Substitutions in a minibinder against a herring ribonuclease inhibitor-like protein

The target is a ribonuclease inhibitor-like protein from Atlantic herring, Clupea harengus, or possibly one domain of it. The site lies near its N-terminus and comprises a strand, a helix and adjoining loops.

Target sequence: MRVLWLEENRAGDSGVKHLSSLLEDPNCKLEKLGLSNCSITEKGFSSLASALRSNPSHMRVLGLDGSKAEDSGVKHLSSLLEDSNCKLESLNLSNCSITEKGFSSLASALRSNPSHMRVLWLDGSKAEDSGVKHLSSLLEDPNCKLEELG

Starting binder, 72 residues: SDYNRMTPRELYERLFNSDDEDEIMIYRAAFVVHYGGLKEQGKLSEEELRRIDELHPEAYATYRRKMAEHNQ

A model of the two together, with the target as the first chain:
Amino acid sequence: MRVLWLEENRAGDSGVKHLSSLLEDPNCKLEKLGLSNCSITEKGFSSLASALRSNPSHMRVLGLDGSKAEDSGVKHLSSLLEDSNCKLESLNLSNCSITEKGFSSLASALRSNPSHMRVLWLDGSKAEDSGVKHLSSLLEDPNCKLEELG
Amino acid sequence: SDYNRMTPRELYERLFNSDDEDEIMIYRAAFVVHYGGLKEQGKLSEEELRRIDELHPEAYATYRRKMAEHNQ
């Protein structure tokens, strides 16, 4: 099983940048990556999104909960998620300082690439009910594979 | 599992002694994350920094060699 799971680690954006260089390598076949509470900001999100666009075939599960992504970090991930080569199935963005704008970006991306994402966690966000409803409507879309929204 | 708290030296030793493709990839990934984090935090002594900087190219070379062997 090709899983790297780090929690409460001092990785920071620098650790993520170095990891992203490895992720770009076609020989890197990592399928699950967890970086929970690892001091990552939108810069780290930008590095990850770029790397996973370059090498999209293997990653399925991405945990980034407790990061300081904000809406800008989520926008970087949305550019990855909307790419038809992206096959992510599970994404945890709980407690990432996301507002309605970030939710809108995610909803748009998942409508553009609806075939893979099954589980999306966003607990502890700053979004209002209207932002959540955009994502919740995907659960009713027969073209969208989203099964769980938390 | 325990790699979350290993030092770069410990991770290099695990990488060096492994012949399993998944372990090689995981220990390399954990190595670069900890290396980048430790360098950014600025809490290492001059000697500690020198030691991990010397280790970094060795870990990369070991990773490259072992992955090439698996792709043959």

All structures and binding outcomes here come from computation, not measurement. Each candidate is compared with the baseline, the best design so far.

1. Q: With D22K and K43A, does the binder hold the target differently? A: Yes, its predicted hold is far weaker, and no reliable pose emerges. Binder Asp22, in helix 2, forms a salt bridge with target Arg2, which lysine would probably repel. Removing loop residue Lys43's like charge near target Arg10 may also matter.

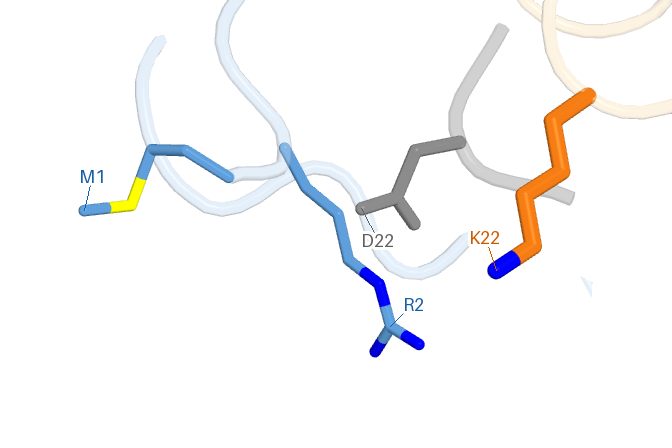
D22K overlaid on the baseline pose near target Met1 and Arg2, with the old side chain gray, the new one orange and target residues blue. Only one of the repeated predictions is pictured each time, with dashes for its possible hydrogen bonds; only those that persist from model to model count as bonds in the text.

2. Q: Should I prioritize R28P, V32I and V33L? A: No, predicted binding falls sharply, leaving the pose uncertain. In binder helix 2, Arg28 contacts target Leu22, while the valines cover target Leu6, Ala11, His18 and Leu19. Proline may break the helix, or the larger side chains may crowd the interface.

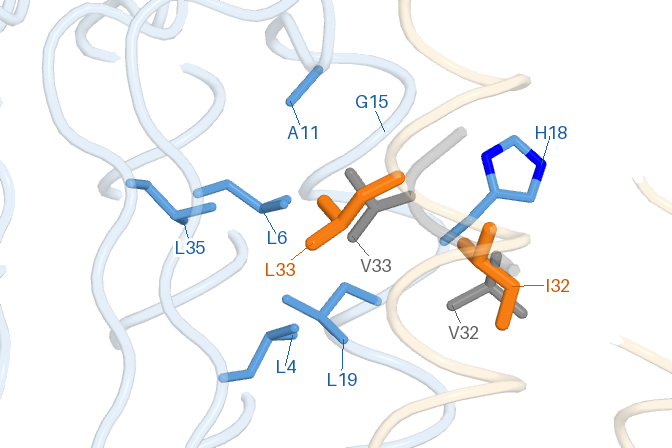
V33L and V32I near target Leu6, Ala11, His18 and Leu19.

3. Q: Which way does affinity move with R28M, V33I and L38K? A: Far downward in the prediction, with no dependable pose. Isoleucine may overfill binder Val33's space, and lysine at 38 could repel target Arg10, which Leu38 only grazes. Neither effect can be separated from replacing Arg28.

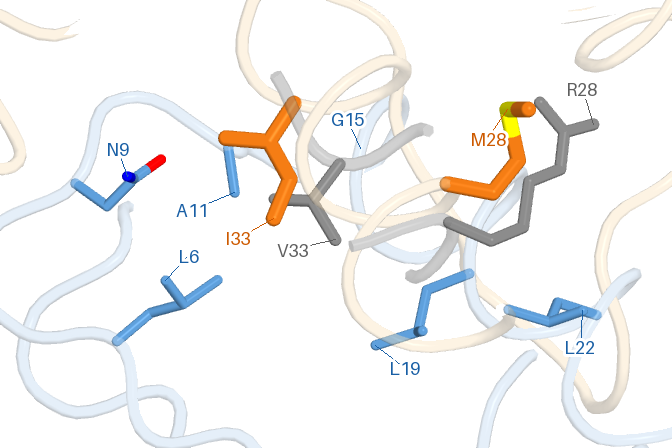
V33I and R28M on the baseline pose near target Leu6, Leu19 and Leu22.

4. Q: Do E40Q and K43E change the binder's hold? A: Yes, the modelled hold largely gives way, and placement is uncertain. Binder Glu40, in helix 2, hydrogen-bonds to target Ser14's backbone, and glutamine may be a poorer acceptor. Any attraction between the new Glu43 and target Arg10 fails to rescue the candidate.

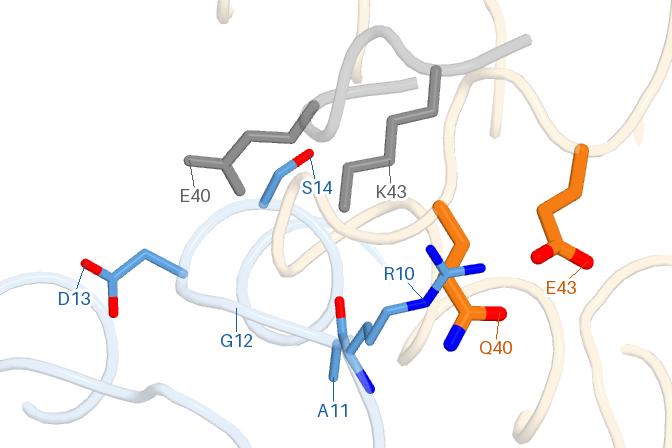
E40Q and K43E on the baseline pose near target Arg10 and Ser14.

5. Q: Is a candidate with Y3D and E21D worth prioritizing? A: No, expected binding drops steeply, without a credible pose. Binder Tyr3, in the opening loop, lies against target Leu4 and Leu6 and hydrogen-bonds to Trp5's backbone. Losing that ring seems likelier to matter than shortening binder Glu21, which makes little contact.

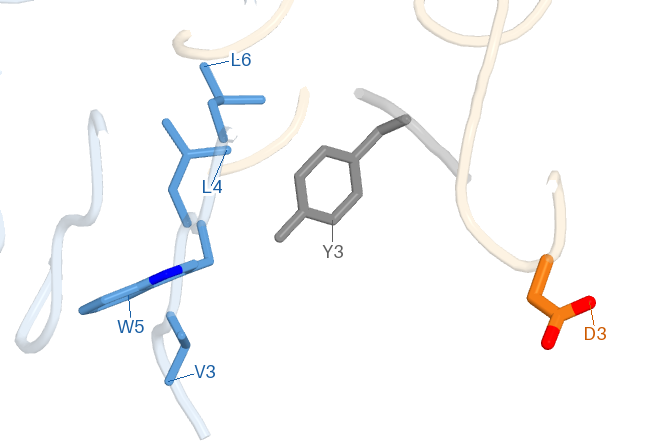
Y3D on the baseline pose near target Leu4, Trp5 and Leu6.

6. Q: Where does affinity go with R28S, L38A and E54A? A: Upward, by prediction, and this becomes the baseline. Binder Ser28 only brushes target Leu22, and Ala38 and Ala54 make no lasting contact. In binder helix 3, Tyr63 gains packing and a hydrogen bond with target Asp25, and Asn71 packs against target Asn27. The binder may settle better, but no single substitution can be credited.

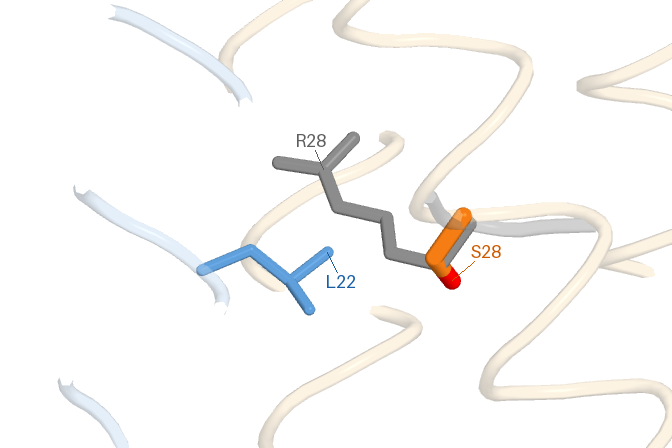
R28S beside target Leu22.

7. Q: Does H34F alter the hold? A: Not really; the computed hold is similar, and the baseline stays. In helix 2, binder His34's hydrogen bond to target Asn9 gives way to phenylalanine packing against target Leu6 and Asn9. With nearby contacts also shifting, gains and losses apparently cancel.

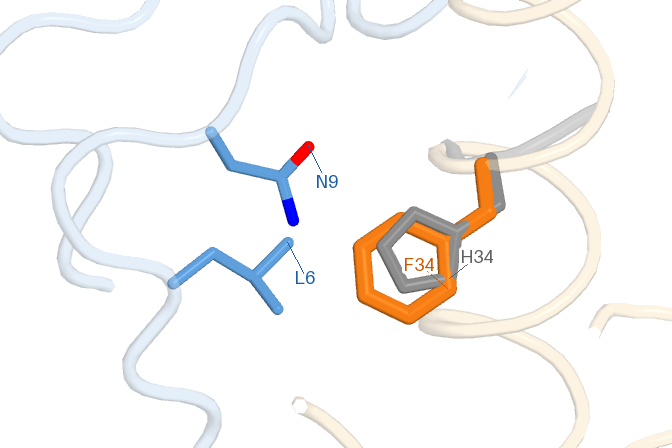
H34F beside target Leu6 and Asn9.

8. Q: Should Y35K be a priority? A: No, predicted binding falls heavily, and no trustworthy pose remains. Binder Tyr35, in helix 2, rests against target His18. Flexible, charged lysine probably cannot replace that broad aromatic surface.

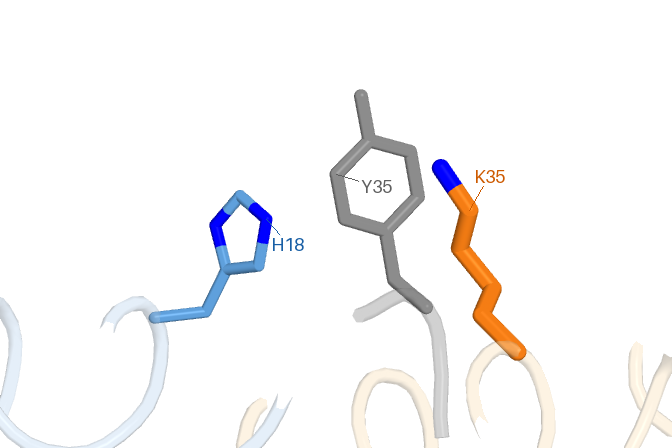
Y35K beside target His18.

9. Q: How does affinity respond to D22H, Q41I and N71A? A: It moves far downward in the model, with the pose unresolved. The binder gives up Asp22's salt bridge to target Arg2, Gln41's hydrogen bond to target Arg10's backbone and Asn71's to target Lys29. Any of these losses could contribute.

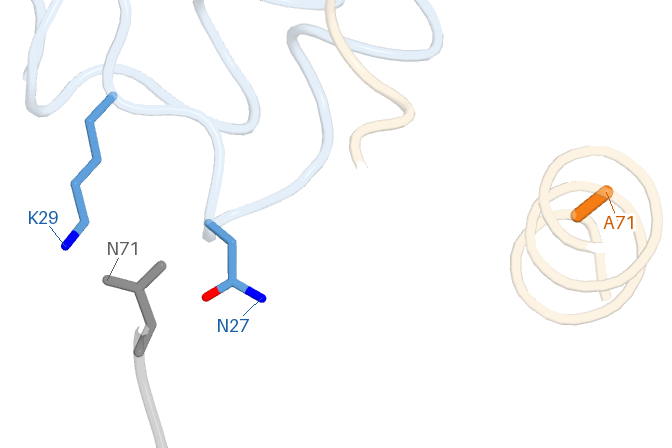
N71A on the baseline pose near target Asn27 and Lys29.

10. Q: Does the binder hold on differently with A29L? A: Yes, it is predicted to hold better, and this becomes the baseline. Binder Ala29, in helix 2, scarcely reaches the target, whereas leucine nestles against target Leu19, Leu22, Leu23, Cys28 and Leu30. It appears to fill a vacant hydrophobic pocket.

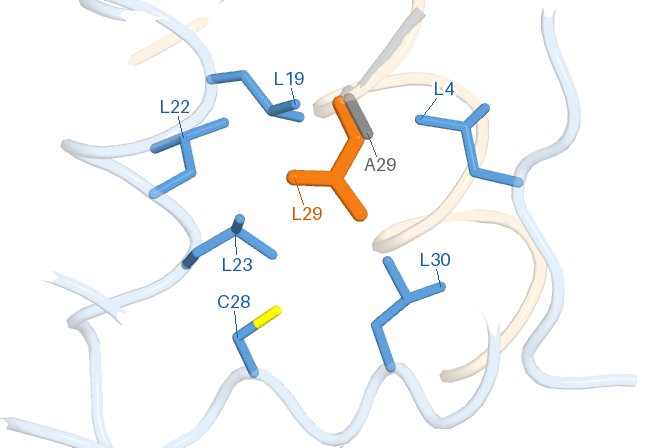
A29L among target Leu19, Leu22, Leu23, Cys28 and Leu30.

11. Q: Should I favor G36L? A: No, computed binding declines greatly. Binder Gly36's backbone, in helix 2, hydrogen-bonds to target Ser14. Leucine instead presses on target His18, and binder Tyr35 loses its contact there. The helices seem to approach too closely for a bulky side chain.

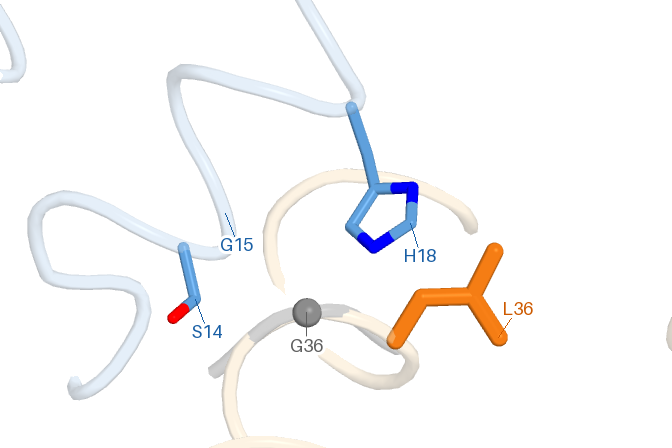
G36L near target Ser14, Gly15 and His18.

12. Q: Which direction does affinity take with V33D and Y60M? A: Steeply downward, as modelled, with no convincing pose. Aspartate would bury a charge where binder Val33 meets target Leu6, Ala11 and Leu19. That is the likelier cause, although binder Tyr60's packing on target Leu22 is also at stake.

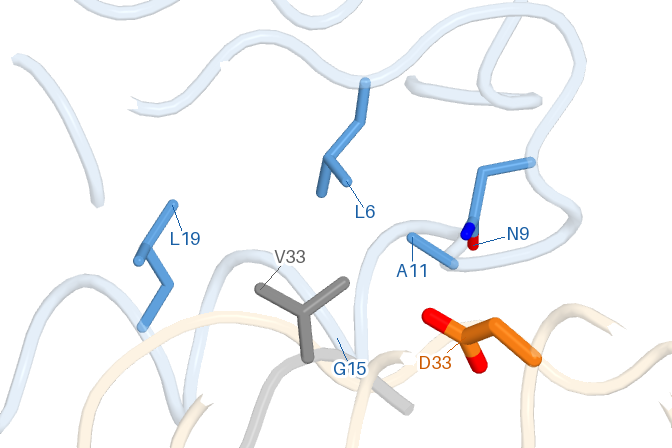
V33D on the baseline pose near target Leu6, Ala11 and Leu19.

13. Q: Do A38L and Y60L affect the hold? A: Yes, the expected hold improves, and this becomes the baseline. The restored binder Leu38 makes no lasting target contact, and Leu60, in helix 3, touches target Leu22 less than tyrosine does. The contacts do not explain the gain.

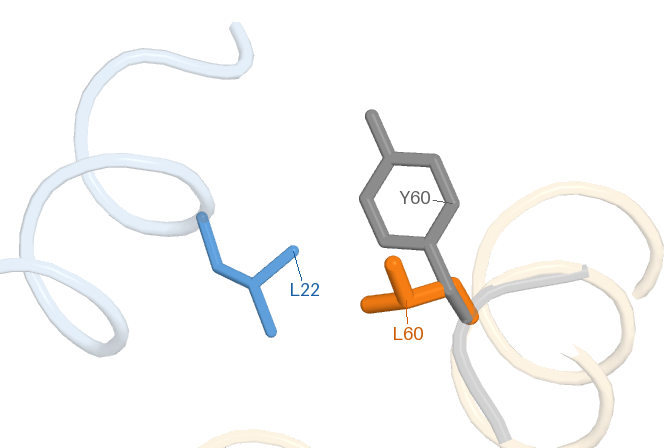
Y60L beside target Leu22.

14. Q: Does N71Q deserve priority? A: Not particularly; predicted binding is about unchanged, so the baseline stays. Near the binder's C-terminus, glutamine keeps asparagine's packing on target Asn27 but loses the hydrogen bond to target Lys29, suggesting that this bond contributes little.

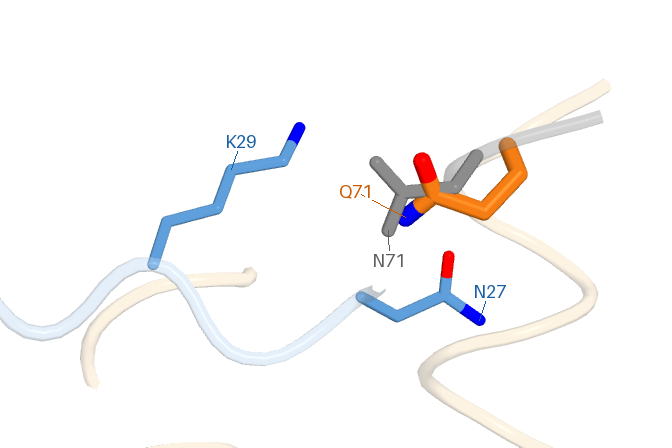
N71Q beside target Asn27 and Lys29.

15. Q: What happens to affinity with S1P, A30P and E40D? A: The predicted affinity plunges, and the pose is in doubt. Binder Ser1 hydrogen-bonds to the target backbone at Trp5, and Glu40 at Asp13 and Ser14. Proline and the shorter aspartate may forfeit those bonds, while Pro30 could kink helix 2.

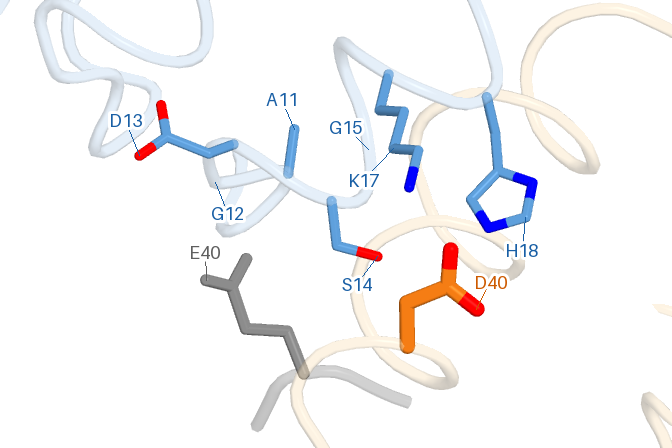
E40D on the baseline pose near target Asp13 and Ser14.

16. Q: With M25D and G36H, is the hold any different? A: Yes, it is modelled as far weaker, with no settled pose. Binder Met25, in helix 2, lies across target Arg2, Cys28, Lys29 and Leu30. Short, charged aspartate probably loses that packing, and histidine at 36 may crowd the target, as leucine seems to.

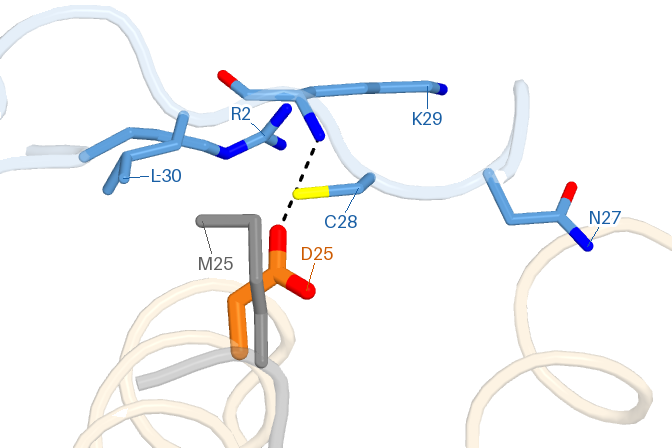
M25D near target Arg2, Cys28, Lys29 and Leu30.

17. Q: Should I move I26V and Q41E up the queue? A: There is no particular reason; expected binding is similar, and the baseline stays. In binder helix 2, valine loosens Ile26's packing on target Val3 and Leu4, while Glu41 trades a hydrogen bond to target Arg10's backbone for a salt bridge with that residue. These effects may offset each other.

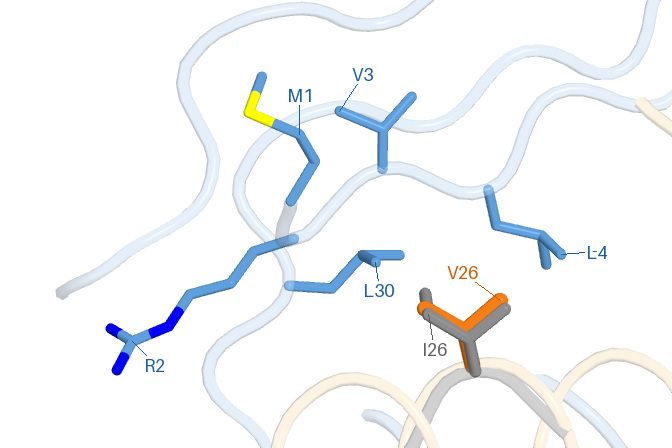
I26V near target Met1, Val3 and Leu4.

The best design is candidate 13, which carries R28S, A29L, E54A and Y60L, with position 38 back to leucine. It has a confidently modelled interface and is predicted to bind far better than the start.

Final binder: SDYNRMTPRELYERLFNSDDEDEIMIYSLAFVVHYGGLKEQGKLSEEELRRIDALHPEALATYRRKMAEHNQ

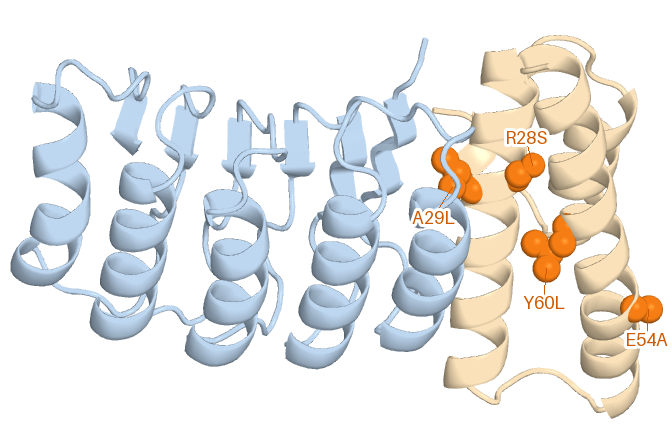
The whole final complex, with the target pale blue, the binder pale orange and side chains that differ from the start as orange spheres.

The predictions favor a closely fitted hydrophobic face on binder helix 2. The clearest single-position preferences are leucine at 29 in the pocket around target Leu19 and Leu22, tyrosine at 35 against target His18, and glycine at 36 beside target Ser14. Binder Tyr3, Met25, Ile26, Val32 and Val33 supply further packing, while Asp22 pairs with target Arg2 and Glu40 reaches the target backbone at Asp13 and Ser14. These are worth keeping, although they are changed only in combinations. Binder positions 34 and 71 tolerate phenylalanine and glutamine, respectively.

The predictions argue against bulk at binder position 36 and lysine at 35. More tentatively, they discourage prolines within helix 2, larger residues at 33, aspartate at 3, 25 or 33, and removing the acids at 22 and 40.